User: What chemical problem does this site on a MarR family transcriptional regulator from Actinomycetes pose for an antibody Fv?

Target: MPAKSPKPKKSKASHEVEVRRVYDPPEPVDGVRVLVDRLWPRGMAKGDERIAGVEWCKDVAPSSELRTWYGHEEERFGEFAERYRAELAEGAAGEALAHLRELAAGGPLTLLTSTKAVPLSHAAVLREVLGEG

Starting binder: VH: EVQLQESGPSLVKPSQTLSLTCSVTGDSITKYIWSWIRKFPGNKLEYMGYIFFNGDTDYHPSLKSRISITRDTSKNQHYLQLSSVTTEDTATYYCANQDYDYWGEGTLVTVSA VL: DIVLTQSPATLSVTPGDSVSLSCRASQSVEDELHWYQQKSHESPRLLIKYADELESGIPSRFSGSGSGTDFTLSINSVETEDFGMYFCQQVFNLPFTFGGGTKLEIK

In silico complex, binder last:
């Protein structure tokens, strides 16, 4: 919980956003844990301890069209990030982003993804976006 | 051990609705995401759709207007309906979980006048 | 749709040979690629998940490799029970798609 100061304390919670793989063991410091993939993680039955208490926020994930085009190719990351930010500006993705901002304002927020190359993932873009608020 | 078994008619006439049941034993269907897959003559496999823990579905775009996947958690069963079938829907139909490590035995459905 | 192209279409070998089966994706699927075996009158059997993870209960003579667009299923010292069809499947993006298969047959 961020240290209290008059009224603006909650506006600083965005610096507490982290990204982890959904397959990593949960840590108490994770705070609120939210899965941000459109597809459910492989090998995870409902009730798996690694996804216990995790909210699935699939609407924040990139569109299927954008994900298919990107393919996690490193040379495309810059354009991917621009196009994903545009998707996050409106529609269901924008509403989902607003929800994540509310969660981040309430305390530590950890974004979970099954993506192996986390620095090239949409979750990495989300962390940057949430840090800009 | 989870086991899956498909059942339903083996012969369906064109323009009718194909209806299949996947019966699951060994665990609750509420623990998994379930998928329907079909194999055409000539060994072509096609993902058809899935049903998620909360009942939400995703369907192959080419089937979206004709397909329905539903479930009955009290019977531990999930169901496939495919409307307006043609002879091109002749295939062996399988149910499986999302990770594809549990498959039913498959059931051949022939669509013929 | 992501197209998976398997080669060769048929591979004729003698038991004891070591073989490699190819699956090429039309675009990157990262490691989200599964391999299946299907024998006559049986359902598909998952062999390799996520490009290189051997499924529990599958003999260690099977292995998978690759990432992105090029994937290989290897069988070290083929046994008589290994003959049949082999399929790859991408689970990277909907709709999930399968390759056309490779038939492994006895020479």
């Amino acid at each position: 919980m961020p240290a209290k100061s008059p009224k603006p304390k909650k506006s600083k919670a965005s610096h507490e956003v982290e990204v982890r793989r959904v397959y990593d063991p949960p840590e108490p410091v994770d705070g609120v844990r939210v899965l941000v993939d459109r597809l459910w993680p492989r090998g995870m039955a409902k009730g798996d301890e690694r996804i216990a208490g995790v909210e699935w926020c699939k609407d924040v994930a990139p569109s299927s069209e954008l994900r298919t085009w990107y393919g996690h190719e490193e040379e495309r990351f810059g354009e991917f990030a621009e196009r994903y930010r545009a998707e996050l500006a409106e529609g269901a993705a924008g509403e989902a982003l607003a929800h994540l901002r509310e969660l981040a304002a309430g305390g530590p927020l950890t974004l979970l993804t099954s993506t192996k190359a986390v620095p090239l993932s949409h979750a990495a873009v989300l962390r940057e976006v949430l840090g800009e608020g | 051990e989870v086991q899956l078994q498909e059942s339903g008619p083996s012969l369906v006439k064109p323009s009718q609705t194909l209806s299949l049941t996947c019966s699951v034993t060994g665990d609750s269907i509420t623990k998994y995401i379930w998928s329907w897959i079909r194999k055409f003559p000539g060994n072509k496999l096609e993902y058809m759709g899935y049903i998620f823990f909360n009942g939400d579905t995703d369907y192959h775009p080419s089937l979206k207007s004709r397909i329905s996947i539903t479930r009955d958690t009290s019977k531990n069963q999930h169901y496939l309906q495919l409307s307006s079938v043609t002879t091109e829907d002749t295939a062996t139909y399988y149910c499986a979980n999302q990770d594809y490590d549990y498959w039913g035995e498959g059931t051949l459905v022939t669509v013929s006048a | 749709d992501i197209v998976l192209t398997q080669s060769p279409a048929t591979l004729s070998v003698t038991p004891g040979d070591s073989v490699s089966l190819s699956c090429r994706a039309s675009q990157s699927v990262e490691d989200e690629l599964h391999w299946y075996q299907q024998k006559s009158h049986e359902s598909p059997r998952l062999l390799i998940k996520y490009a290189d993870e051997l499924e529990s209960g599958i003999p260690s003579r099977f292995s998978g490799s690759g990432s992105g667009t090029d994937f290989t299923l290897s069988i070290n010292s083929v046994e008589t029970e290994d003959f049949g069809m082999y399929f790859c499947q991408q689970v990277f993006n909907l709709p999930f798609t399968f390759g056309g298969g490779t038939k492994l047959e006895i020479k």

Reply: The binder must accommodate charged arginines and lysines alongside greasy tryptophan and leucine, spread over loops and helices. All structures and outcomes here come from computation, not experiment. Numbering is sequential along each chain.

User: Does the light-chain p.Asn93Trp plus p.Phe96Arg variant hold the target more tightly?

Reply: Seemingly not; its predicted grip loosens greatly. In CDR-L3, Asn93 hydrogen-bonds to target Ser64 and Thr68, while Phe96 rests against target Leu39. The variant has no reliable pose, and neither mutation can be blamed alone.

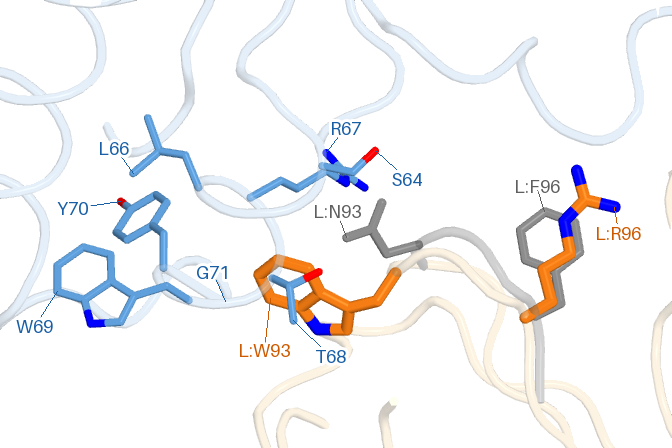
Light-chain p.Asn93Trp and p.Phe96Arg overlaid on the earlier pose near target Ser64, Arg67 and Thr68, with old side chains gray, new ones orange and target residues blue. Dashes in these pictures mark polar contacts in a single prediction; the text goes by what most predictions agree on, which may be fewer bonds.

User: In which direction does light-chain p.Phe92Gly push binding?

Reply: Nowhere; predicted binding stays put. This CDR-L3 position keeps its backbone hydrogen bond to target Arg67 but stops packing against Arg67 and Gly71, and neighboring Asn93 loses its contacts. The ring apparently contributes little.

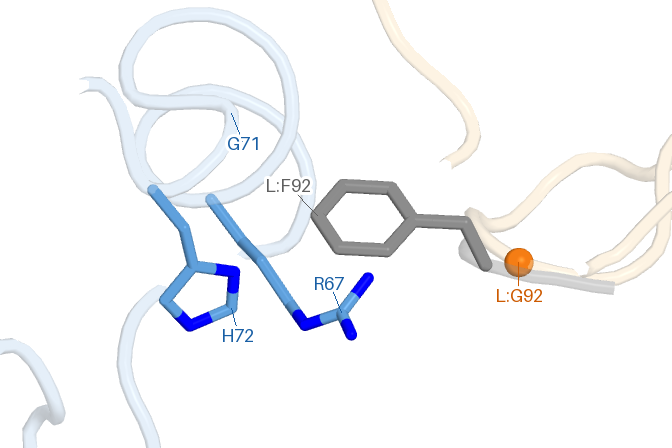
Light-chain p.Phe92Gly beside target Arg67, Gly71 and His72.

User: Is heavy-chain p.Phe53Leu expected to increase affinity?

Reply: No; a decrease is expected. Phe53 in CDR-H2 lies against target Trp40 and Lys46. Leucine yields no dependable pose, suggesting that hydrophobicity alone is insufficient.

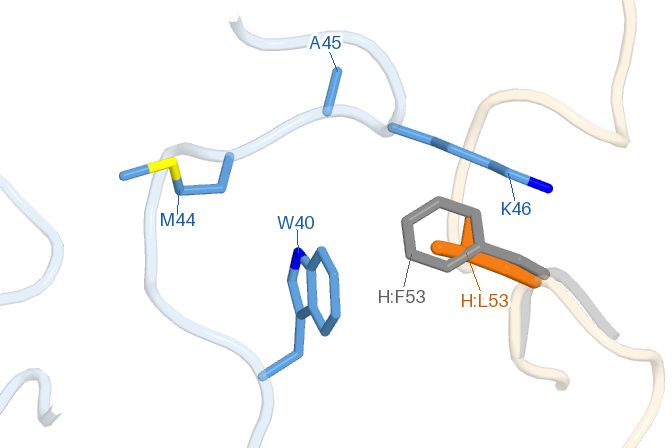
Heavy-chain p.Phe53Leu overlaid on the earlier pose near target Trp40 and Lys46.

User: Does heavy-chain p.Phe53Tyr gain or lose affinity against the incumbent?

Reply: It loses predicted affinity. The ring remains, yet the pose becomes uncertain. Perhaps the added hydroxyl fits poorly where phenylalanine meets target Trp40 and Lys46.

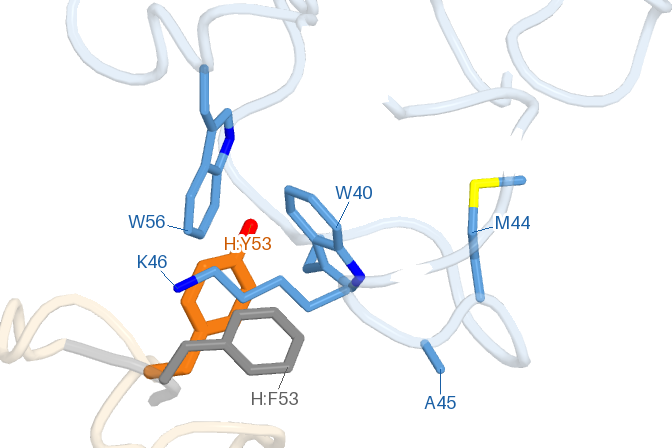
Heavy-chain p.Phe53Tyr near target Trp40, Lys46 and Trp56.

User: What would you expect from heavy-chain p.Phe53Glu?

Reply: Expect weaker binding, likely. Glutamate could in principle pair with target Lys46, but no trustworthy pose emerges. Charge seems a poor substitute for a ring against target Trp40.

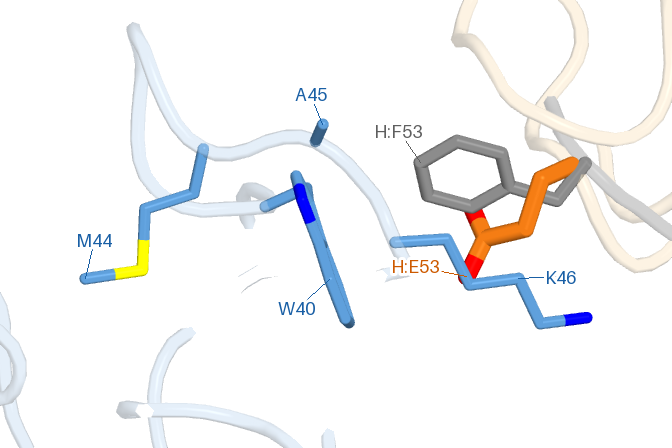
Heavy-chain p.Phe53Glu near target Trp40 and Lys46.

User: Does light-chain p.Phe92Asp hold on more tightly?

Reply: Seemingly yes, by a large predicted margin, and it becomes the incumbent. Aspartate keeps the backbone bond to target Arg67, adds a salt bridge to it and hydrogen-bonds to target His72. Elsewhere, light-chain Glu32 pairs with target Arg42, while two heavy-chain hydrogen bonds disappear. Since glycine changes little, the carboxylate probably explains the gain.

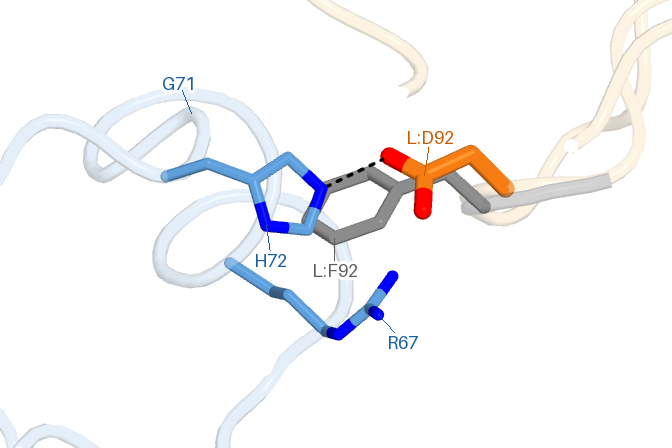
Light-chain p.Phe92Asp beside target Arg67, Gly71 and His72.

User: Which way do heavy-chain p.Tyr50Arg and p.Asp56Gln together push binding?

Reply: Sharply downward, in the prediction. In the incumbent's CDR-H2, Tyr50 grazes target Arg38 and Leu39, and Asp56 leans on target Lys58. The variant finds no convincing pose. Adding positive charge and removing negative charge plausibly suits these basic neighbors badly.

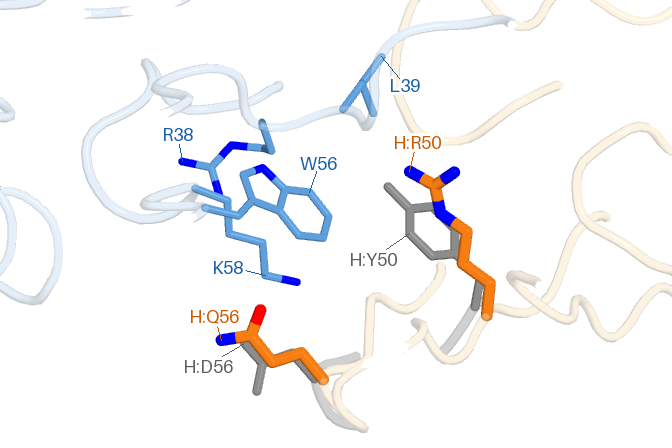
Heavy-chain p.Tyr50Arg and p.Asp56Gln near target Arg38, Leu39, Trp56 and Lys58.

User: Are light-chain p.Glu30Asp and p.Leu94Glu together expected to increase affinity?

Reply: No; a large decrease is expected. Shortening CDR-L1 residue 30 loses its hydrogen bond and packing with target His72. In CDR-L3, Glu94 still touches target Leu39 and gains a salt bridge to Arg38. Placing charge against leucine may be costly, but the two effects cannot be separated.

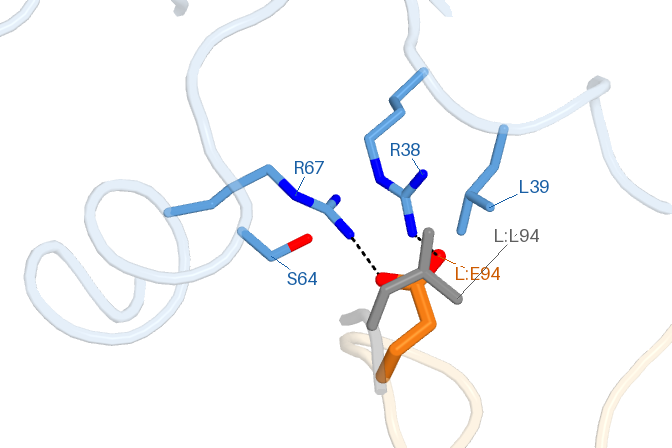
Light-chain p.Leu94Glu near target Arg38 and Leu39.

User: Does heavy-chain p.Thr57Ser gain or lose affinity?

Reply: It loses affinity in the model. This CDR-H2 threonine only brushes target Lys58; serine makes no lasting contact, and heavy-chain Asp56 also lets go of that lysine. Threonine's branching may help shape the loop.

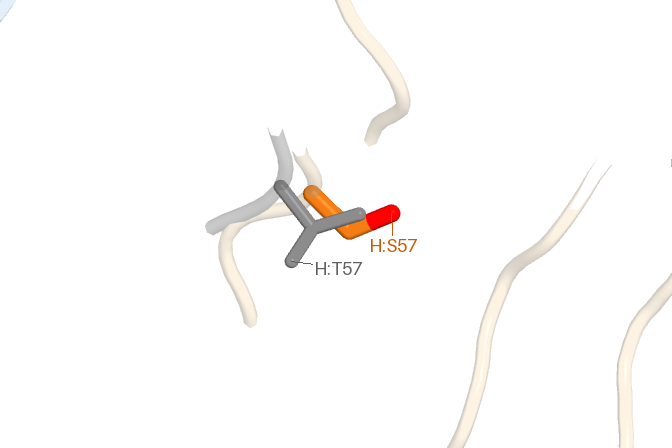
Heavy-chain p.Thr57Ser, with no target residue close enough to draw.

User: What would you expect from light-chain p.Asp31Leu?

Reply: Expect weaker binding, probably. Asp31 in CDR-L1 forms salt bridges with target Arg42 and Lys116, whereas leucine scarcely reaches Lys116. New contacts elsewhere apparently cannot replace that charge pairing.

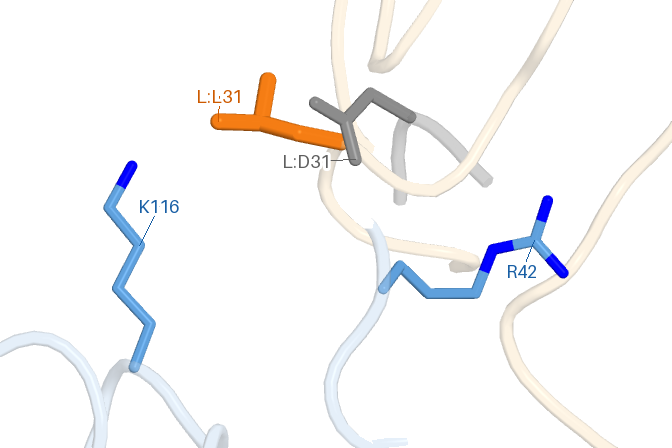
Light-chain p.Asp31Leu near target Arg42 and Lys116.

User: Does heavy-chain p.Lys31Glu hold on more tightly?

Reply: Seemingly yes; its predicted grip tightens, making it the incumbent. Both side chains at this CDR-H1 position only skim target Lys46, though heavy-chain Ile33 gains packing against target Trp56. Replacing repulsion with attraction may help even without close contact.

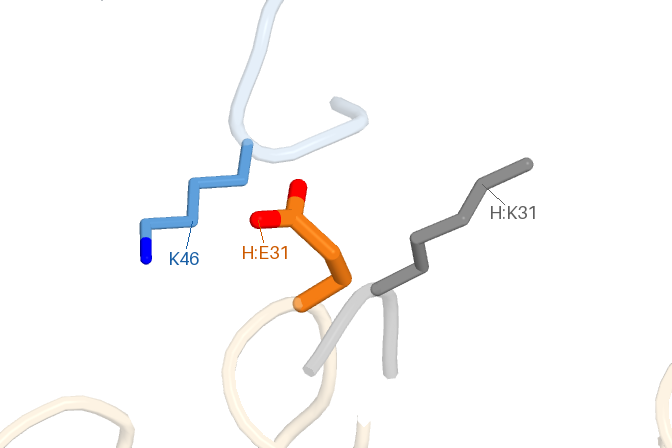
Heavy-chain p.Lys31Glu near target Lys46.

User: In which direction does light-chain p.Glu30Leu push binding?

Reply: Nowhere; modelled binding barely moves, so glutamate stays. Leucine retains packing against target His72 without the hydrogen bond, and light-chain Asp31 loses its bridge to target Lys116. Reaching the histidine may matter more than bonding to it.

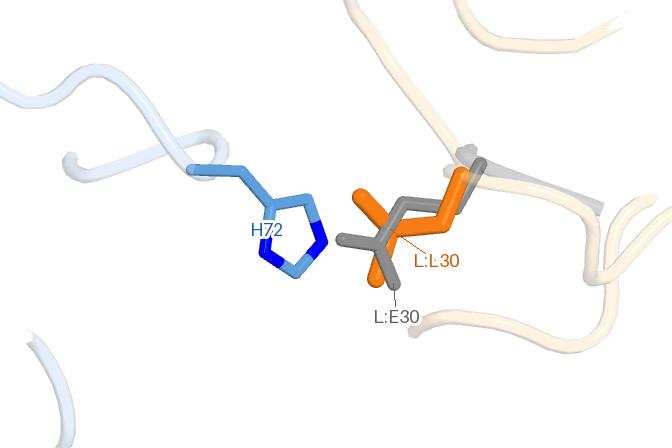
Light-chain p.Glu30Leu beside target His72.

User: Is heavy-chain p.Phe53Val expected to increase affinity?

Reply: No; a steep decrease is expected. Phenylalanine now touches target Trp40, Lys46 and Trp56, and valine misses Trp40. Together with leucine, tyrosine and glutamate, this suggests a need for a large, flat, wholly nonpolar side chain.

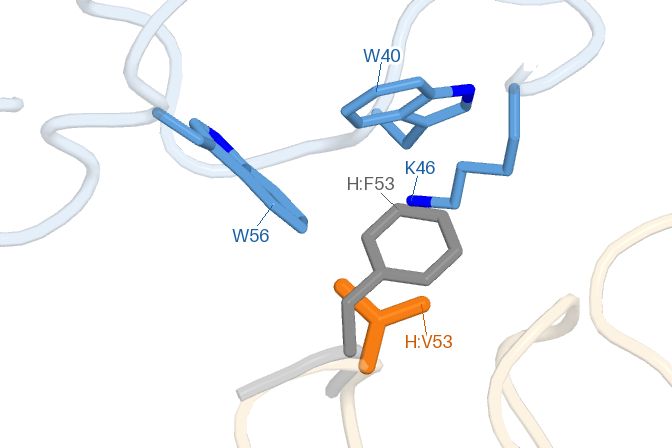
Heavy-chain p.Phe53Val near target Trp40, Lys46 and Trp56.

User: Does heavy-chain p.Phe52Asp with light-chain p.Ser28Asn gain or lose affinity?

Reply: It gains predicted affinity and becomes the incumbent. In CDR-H2, Asp52 keeps contact with target Trp56 and turns packing against Lys58 into a salt bridge, although heavy-chain Asp56 loses that lysine. In CDR-L1, Asn28 settles against target His72, which serine hardly touches. Either mutation could be responsible.

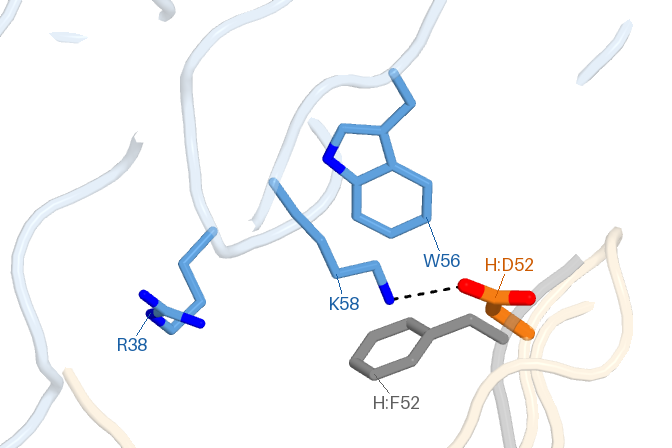
Heavy-chain p.Phe52Asp near target Arg38, Trp56 and Lys58.

User: What would you expect from light-chain p.Asn93Asp?

Reply: Expect weaker binding, likely. Asparagine hydrogen-bonds to target Arg67, Thr68 and the Ser64 backbone. Aspartate gains a salt bridge to Arg67 and still bonds to Thr68, but loses Ser64. It cannot donate a hydrogen bond as the amide does, and may crowd charge beside light-chain Asp92.

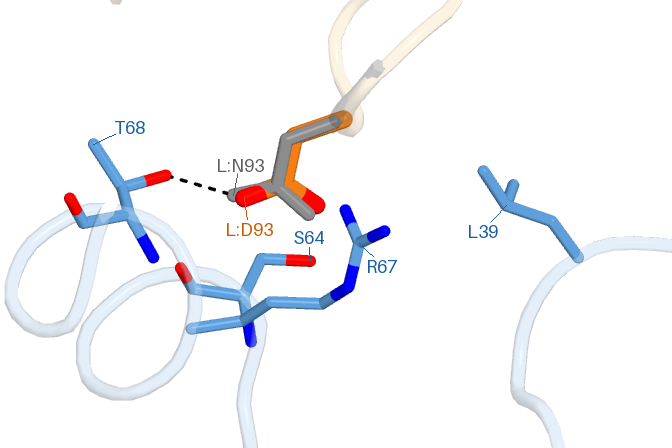
Light-chain p.Asn93Asp near target Ser64, Arg67 and Thr68.

User: Does light-chain p.Asp31Tyr with p.Asn93Thr hold on more tightly?

Reply: Seemingly not; its predicted grip loosens. Tyr31 gives up the salt bridges to target Arg42 and Lys116. Thr93 still hydrogen-bonds to target Arg67, but no longer to Ser64 or Thr68. Both losses echo earlier single mutations, though their shares here are unknown.

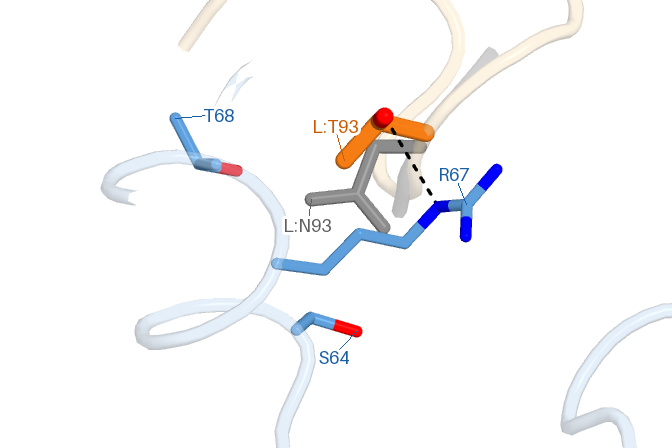
Light-chain p.Asn93Thr near target Ser64, Arg67 and Thr68.

User: In which direction does heavy-chain p.Tyr50Glu push binding?

Reply: Nowhere; computed binding holds level, and the incumbent stands. Tyrosine makes only glancing contact with target Arg38 and Lys58, and glutamate makes no steady contact, although heavy-chain Asp58 gains a bridge to target Lys58. This position seems peripheral.

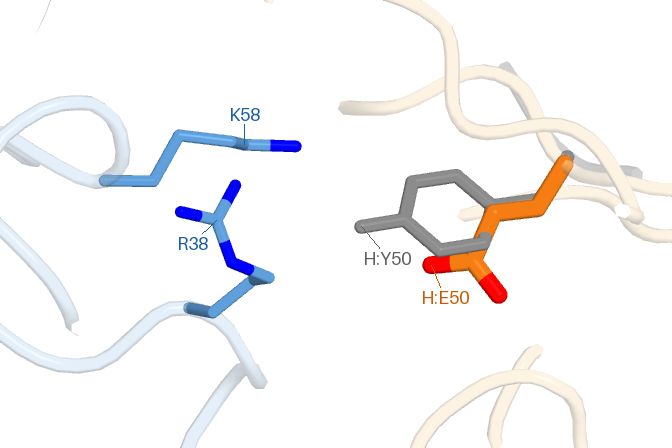
Heavy-chain p.Tyr50Glu near target Arg38 and Lys58.

User: Which design comes out best overall?

Reply: The one carrying heavy-chain p.Lys31Glu and p.Phe52Asp with light-chain p.Ser28Asn and p.Phe92Asp. It is predicted to bind far better than the start, with a confidently modelled interface in which heavy-chain Glu31 now forms a salt bridge with target Lys46.

Final binder: VH: EVQLQESGPSLVKPSQTLSLTCSVTGDSITEYIWSWIRKFPGNKLEYMGYIDFNGDTDYHPSLKSRISITRDTSKNQHYLQLSSVTTEDTATYYCANQDYDYWGEGTLVTVSA VL: DIVLTQSPATLSVTPGDSVSLSCRASQNVEDELHWYQQKSHESPRLLIKYADELESGIPSRFSGSGSGTDFTLSINSVETEDFGMYFCQQVDNLPFTFGGGTKLEIK

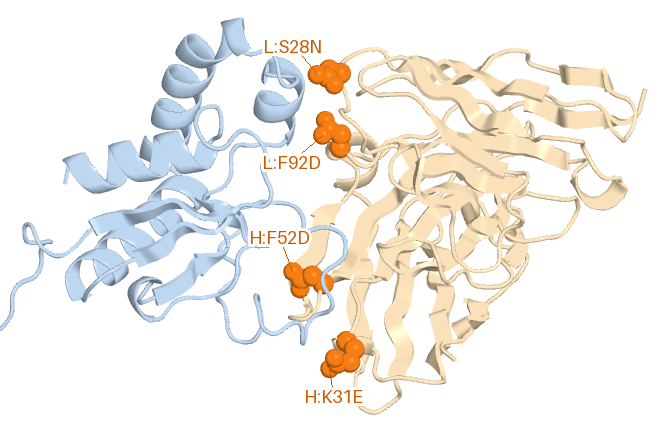
The final complex, with the target pale blue, the binder pale orange and side chains that differ from the start as orange spheres.

User: What does this target want from a binder?

Reply: The predictions favor well-placed carboxylates around a nonpolar center. Light-chain Asp92 meets target Arg67 and His72, and light-chain Asp31 meets Arg42 and Lys116, with light-chain Glu32 and Glu53 also pairing with Arg42. Heavy-chain Glu31 and Asp52 meet target Lys46 and Lys58.

At the center, they favor heavy-chain Phe53 against target Trp40 and Trp56, alongside heavy-chain Ile33. Light-chain Leu94 and Phe96 cover target Leu39, though neither is varied alone. Light-chain position 93 prefers asparagine's neutral amide, and heavy-chain position 57 prefers threonine to serine.

They argue against replacing heavy-chain Phe53, removing the charge of light-chain Asp31, or putting positive charge near the target's basic residues. They also warn against adding acids indiscriminately, since a new salt bridge can accompany weaker predicted binding when it displaces a better-suited side chain.